Scientist: The target is a DUF3102 domain-containing protein from Opitutaceae: MKTTAAQTTASHAAASEINRLYAEVQRLTVASHESLHGALAAAWQAGQLLLAEKKRVLRRMGGGAWLLWLEQNFQGAPRTAQKYMKLARSVDNVAFLRGLSLRQAYLRLGIATEPKERTGSAHVSKLPAHVRFAGKLVVALRSDQQHGRISPEQAEAYRRDLRPLYGLLRPLFENSPANLSTSSLTNKLEP

The starting minibinder is: NEEEDEEEDDEEIERMIRRLERNLREDRRMLRDPGISGREAEQIRFIIRMTRRTIRFLRRMLQ

Computed backbone of the complex, before any changes:
Amino acid sequence: MKTTAAQTTASHAAASEINRLYAEVQRLTVASHESLHGALAAAWQAGQLLLAEKKRVLRRMGGGAWLLWLEQNFQGAPRTAQKYMKLARSVDNVAFLRGLSLRQAYLRLGIATEPKERTGSAHVSKLPAHVRFAGKLVVALRSDQQHGRISPEQAEAYRRDLRPLYGLLRPLFENSPANLSTSSLTNKLEP
Amino acid sequence: NEEEDEEEDDEEIERMIRRLERNLREDRRMLRDPGISGREAEQIRFIIRMTRRTIRFLRRMLQ
Repeated sequence: MKTTAAQTTASHAAASEINRLYAEVQRLTVASHESLHGALAAAWQAGQLLLAEKKRVLRRMGGGAWLLWLEQNFQGAPRTAQKYMKLARSVDNVAFLRGLSLRQAYLRLGIATEPKERTGSAHVSKLPAHVRFAGKLVVALRSDQQHGRISPEQAEAYRRDLRPLYGLLRPLFENSPANLSTSSLTNKLEP
Repeated sequence: NEEEDEEEDDEEIERMIRRLERNLREDRRMLRDPGISGREAEQIRFIIRMTRRTIRFLRRMLQ
């Protein structure tokens, strides 16, 4: 895939604006708590531009080029760019998340794994621990099965490794009022 | 070919601008909501300012 001088100039202009927004996120995140809400807006906007730029890079240069583009053009870590892009995909208008800081928005949307463990503080997550950990497990299982295929060995590993969890959950679901007339809860995993 | 890639890039930019302009209209409506807190209003005003800057940037990319 070839790249023209005009396309290279446009890519540099997009990279410059994305990096300006990244710097704004960092500045506002370090500032007072009030400024943390401005970081949300900057992160969402940067994510929008990153999504558009990724589409261009993949179309013109192929699938392996995105990490290289980030290393050459984005001033932050690739993981940070991924978080901004996920934020931008998760809501059409960042104003729907008004009142939240960037961190609170990440937690609400399930974007970030907790960067450090807290010793069970109730305010750490805004969500109960079982919701957070179940969400992470669901994401991991979907990622392993994104093609809809699992090997017999992988299925056996899931049964072995998740059996303690299943044992704890099974009576809760079987004893619920909604489940009294049925026992249709199976190991059905959905992508 | 380069001309088709440039046309698709411009169409994507135009779609982004249209989406952001819709967001500005929604944001301005949110500021008129009598239930909005002062803190939420400040955040929405900041979002509007950022959105307008991004629209200006995208328009420059089109020419």

All structures and binding effects here are predictions from modelled interfaces, not measurements.

What does L20->W/T51->S/F57->K do to the binder?

Colleague: Binder L20 rests against target W44, T51 hydrogen-bonds to target Q45, and F57 covers target A13, A14, E17 and L49. The combination is predicted to impair binding severely. No reliable bound arrangement emerges, and the three mutations' effects cannot be separated.

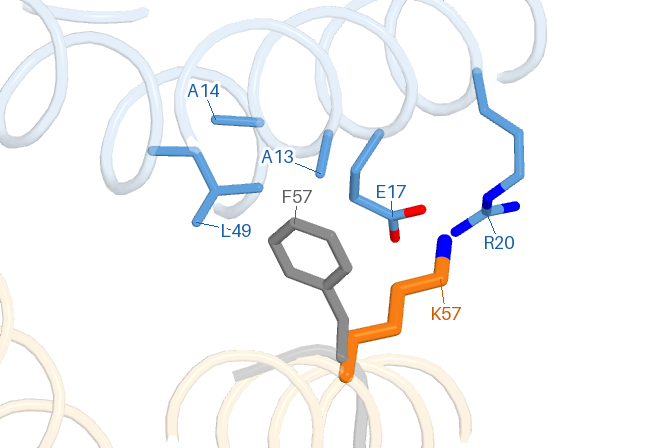
F57->K is overlaid on the earlier pose near target A13, A14, E17 and L49, with the old side chain gray, the new orange and target residues blue. Dashes in these pictures mark polar contacts in a single prediction; only those that persist from model to model count as bonds in the text.

Scientist: Back on the starting design, what about F46->V?

Colleague: Binder F46 lies against target L28, G38 and A41. Valine is predicted to improve binding greatly, making this the best design so far. It only grazes G38, which binder M50 now also contacts. A smaller side chain probably lets the helices fit together better.

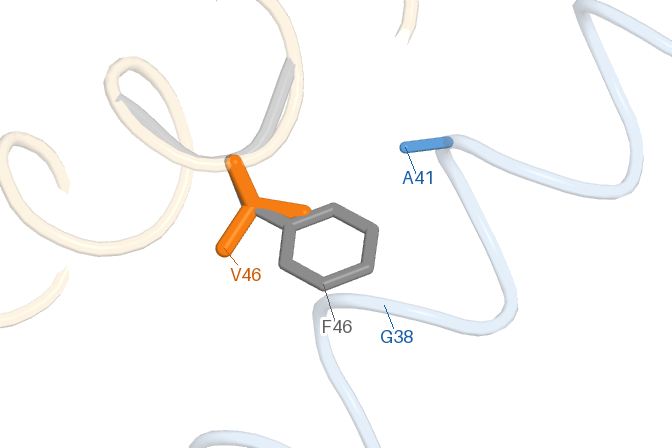
F46->V is shown by target G38 and A41, with the old binder overlaid on the new pose.

Scientist: Keeping V46, how does E26->D/D27->S fare?

Colleague: Both original residues hydrogen-bond to target N93, and E26 also reaches target Q146 and H147. This pair is predicted to be damaging. S27 still bonds to N93, but D26 merely brushes it and loses the other partners. Shorter reach may matter, though either mutation could be responsible.

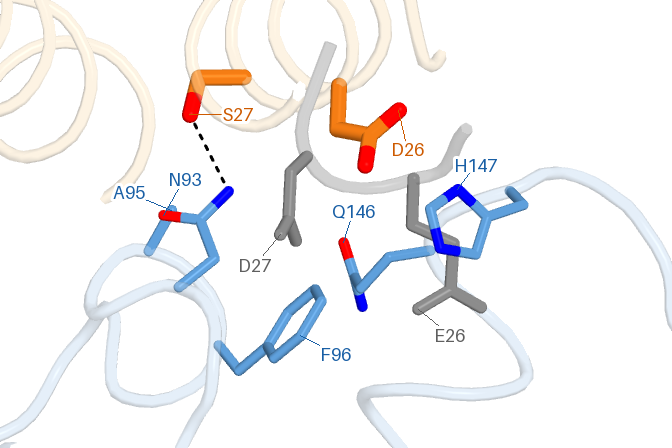
E26->D/D27->S appears with target N93, Q146 and H147.

Scientist: And E8->D/V46->F/M61->A?

Colleague: Binder E8 forms a salt bridge with target R59, while V46 and M61 skim target G38 and R56, respectively. The design is predicted to be highly damaging, and it cannot be placed reliably on the target. Restoring the bulky phenylalanine plausibly contributes.

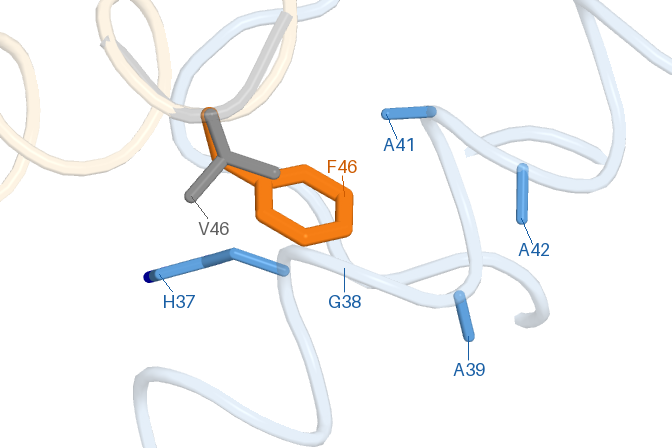
V46->F is overlaid on the earlier pose beside target H37, G38 and A41.

Scientist: What happens with E12->D?

Colleague: Binder E12 makes a salt bridge with target K55. Shortening it is predicted to be tolerated, with no clear gain, so it is not kept. D12 pairs with both K55 and R59 on the target, but binder D5 loses its bridge to R59, perhaps an even trade.

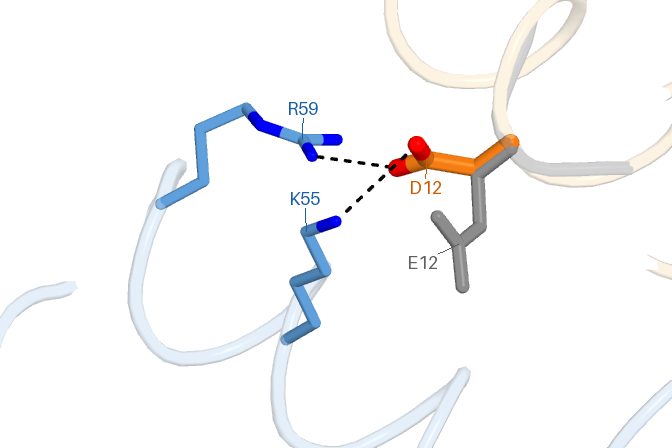
E12->D is shown with target K55 and R59, the old binder overlaid on the new pose.

Scientist: How about R19->K/L20->F/R39->K?

Colleague: Binder R19 hydrogen-bonds to target Q48, L20 contacts target W44, and R39 grazes target H33, H37 and G99. These mutations are predicted to leave binding about the same and are not retained. K19 keeps the Q48 bond and adds a salt bridge to target D92, while F20 meets W44 and Q48. Binder E26 loses its bond to target H147, possibly offsetting the additions.

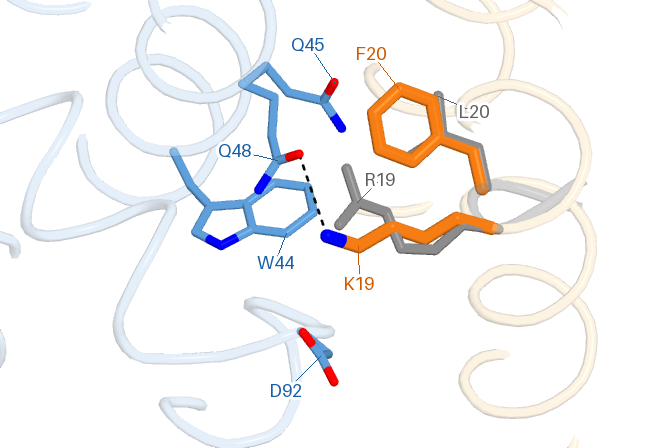
R19->K/L20->F appears by target W44, Q48 and D92, with the old binder superimposed.

Scientist: What does E42->N do?

Colleague: Binder E42 has no lasting contact with the target. Its replacement is predicted to impair binding. N42 has no steady partner either. Elsewhere, a salt bridge to target R56 appears and the bond to target H147 disappears, so the contacts offer no clear explanation.

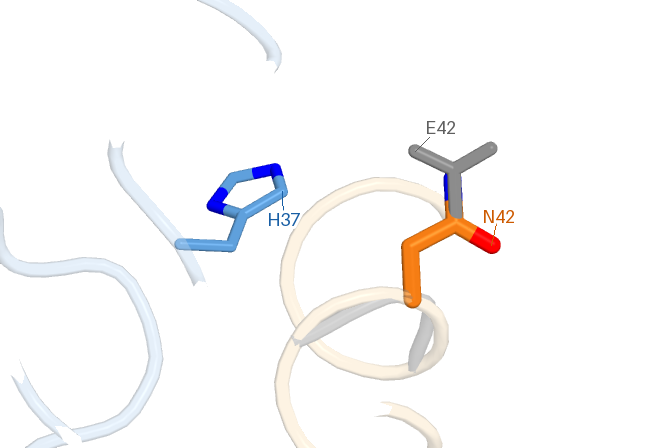
E42->N is shown with target H37, the old binder superimposed.

Scientist: And R29->E/V46->E?

Colleague: Binder R29 lightly touches target Q146, as V46 does target G38. Together the mutations are predicted to be damaging. E29 has no stable contact, and E46 sits near target E24. Repulsion between those acids is a plausible cause, though it is not isolated.

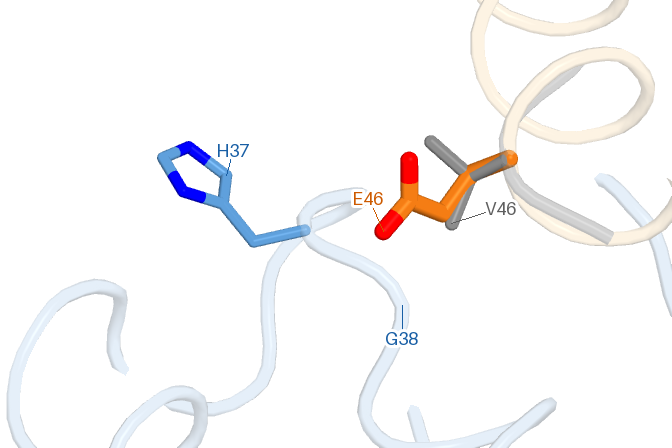
V46->E appears beside target H37 and G38, with the old binder superimposed.

Scientist: What comes of M50->R?

Colleague: Binder M50, on the second helix, lies across target G38, A41 and A42. Arginine is predicted to impair binding drastically. No dependable complex emerges, probably because this small, nonpolar patch cannot compensate for burying a charge.

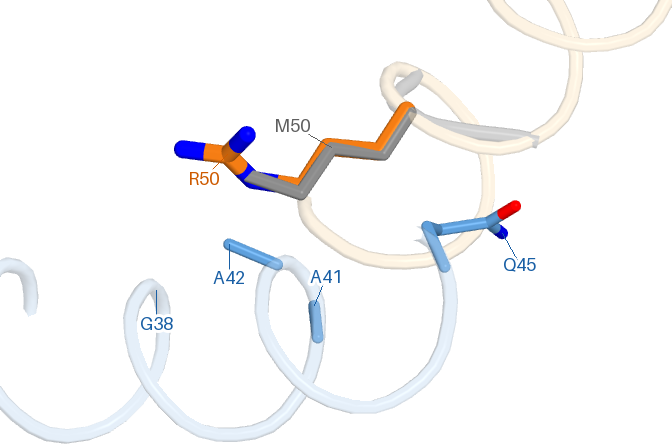
M50->R is overlaid on the earlier pose by target G38, A41, A42 and Q45.

Scientist: How does M16->L/I44->V/M61->Q compare?

Colleague: Binder M16 contacts target Q48 and A52, I44 leans on target R98, and M61 brushes target R56. This set is predicted to be advantageous and joins V46 in the best design so far. L16 retains Q48, V44 retains R98, and Q61 stays peripheral. Binder D9 and R19 gain salt bridges to target R56 and D92, respectively. Those may help, but no single mutation can take the credit.

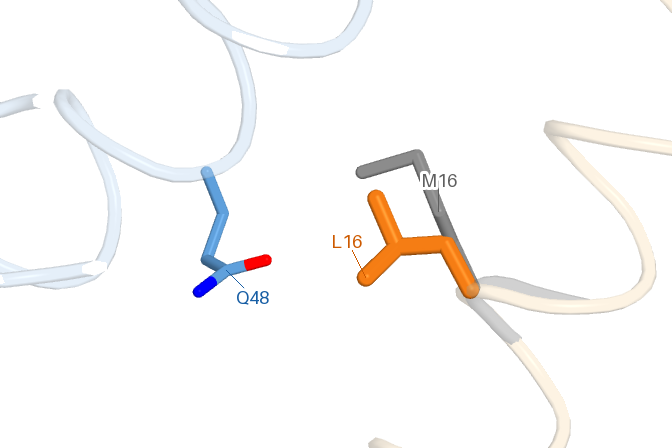
M16->L is shown against target Q48, with the old binder superimposed.

Scientist: On that background, what about D27->S alone?

Colleague: Binder D27 hydrogen-bonds to target N93. Serine is predicted to impair binding. The bond survives, but binder E26 loses contact with target Q146. Aspartate may position this stretch of the first helix better.

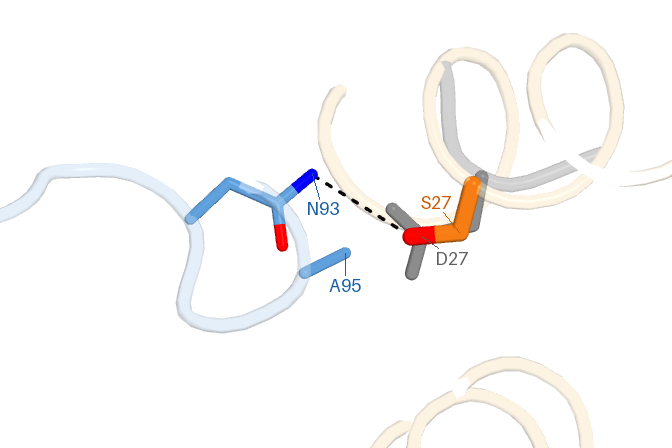
D27->S appears with target N93 and A95.

Scientist: And E8->D/T51->K/Q61->M?

Colleague: Binder E8 pairs with target R59, T51 bonds to target Q45, and Q61 skims target A10, A13 and R56. The trio is predicted to be damaging. D8 touches R59 without the salt bridge, K51 switches to target W44 and N93, and M61 remains marginal. The lost polar interactions may outweigh the new contacts.

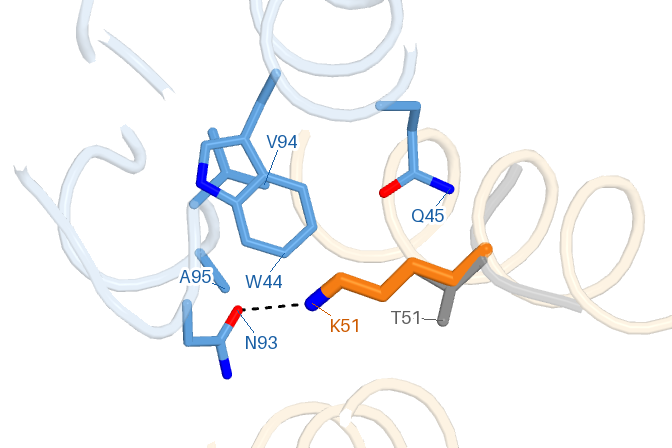
T51->K is shown among target W44, Q45 and N93.

Scientist: What does V46->F do by itself?

Colleague: Binder V46 only grazes target H37 and G38. Reverting it is predicted to impair binding. Phenylalanine regains target L28, G38 and A41, but binder M50 loses G38 and binder E26 loses target Q146. The ring seems to make its contacts at the expense of the wider fit.

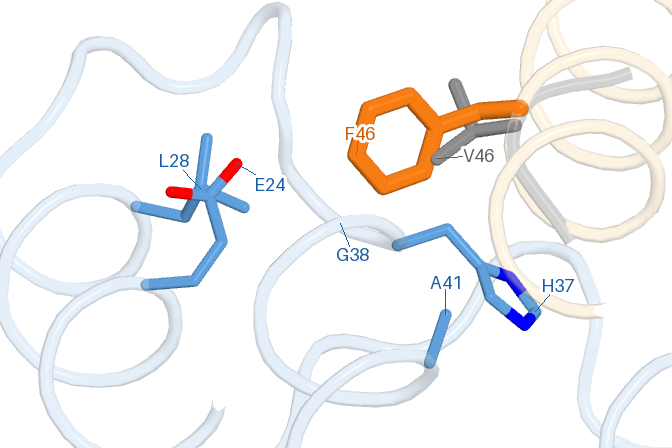
V46->F appears with target L28, G38 and A41.

Scientist: How about E12->A/D27->S/L58->A?

Colleague: Here binder E12 brushes target K55 and R59, D27 bonds to target N93, and L58 rests on target L49. This design is predicted to be severely damaging. S27 keeps its bond, but neither alanine holds a contact. Since serine alone costs less, the alanines probably add harm, perhaps through lost hydrophobic contact with L49.

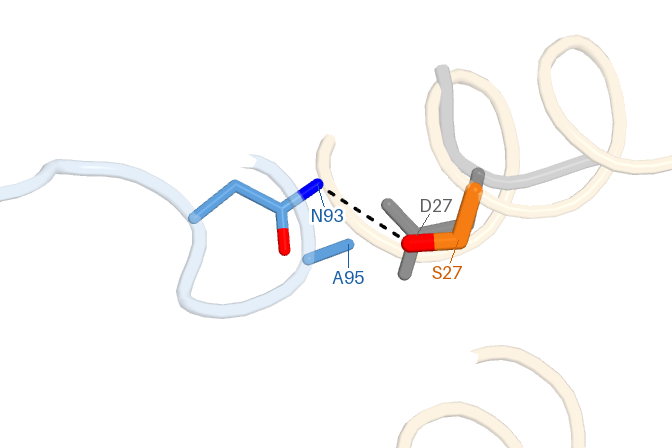
D27->S is shown beside target N93 and A95.

Scientist: What happens with E12->D/T54->L?

Colleague: Binder E12 lightly touches target K55 and R59, and T54 hydrogen-bonds to target Q45. The pair is predicted to improve binding, and both are kept. D12 forms a salt bridge with R59, while L54 nestles against target Q45 and L49. Q45 now bonds to the backbone of binder M50 instead of to the binder's threonines at 51 and 54. Added hydrophobic contact is a plausible reason, since E12->D alone is neutral on an earlier background, but the leucine is never tested separately.

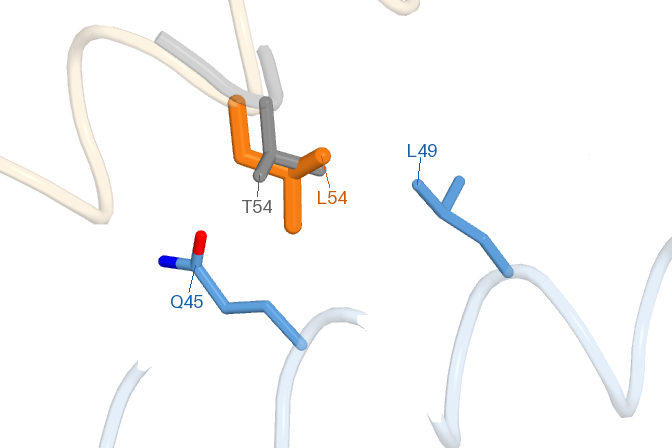
T54->L appears against target Q45 and L49.

Scientist: Which design is best overall?

Colleague: The one carrying E12->D/M16->L/I44->V/F46->V/T54->L/M61->Q, a set predicted to improve binding greatly over the start: NEEEDEEEDDEDIERLIRRLERNLREDRRMLRDPGISGREAEQVRVIIRMTRRLIRFLRRQLQ

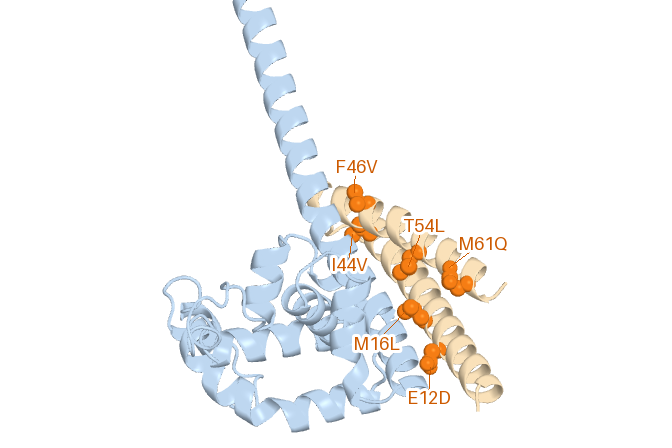
The final complex shows the target in pale blue and the binder in pale orange, with side chains that differ from the start as orange spheres.

Scientist: So what does this target want from a binder?

Colleague: The predictions favor a nonpolar face on the binder's second helix: I47 against target V94 and A95, M50 against target A41 and A42, and L54 and F57 against target L49. At binder position 46, compact valine is preferred to phenylalanine despite touching less.

On the first helix, they favor acids at 8, 9 and 12 facing the target's basic patch of R56, R59 and R60. Binder position 19 suits a basic residue near target D92, and position 20 a hydrophobic one against target W44. Binder N23, E26 and D27 supply hydrogen bonds around target D92 and N93.

They argue against arginine at binder position 50, serine at 27 and asparagine at 42. An acid at 46 and alanine at 58 also look unfavorable, though that evidence comes only from combined mutations.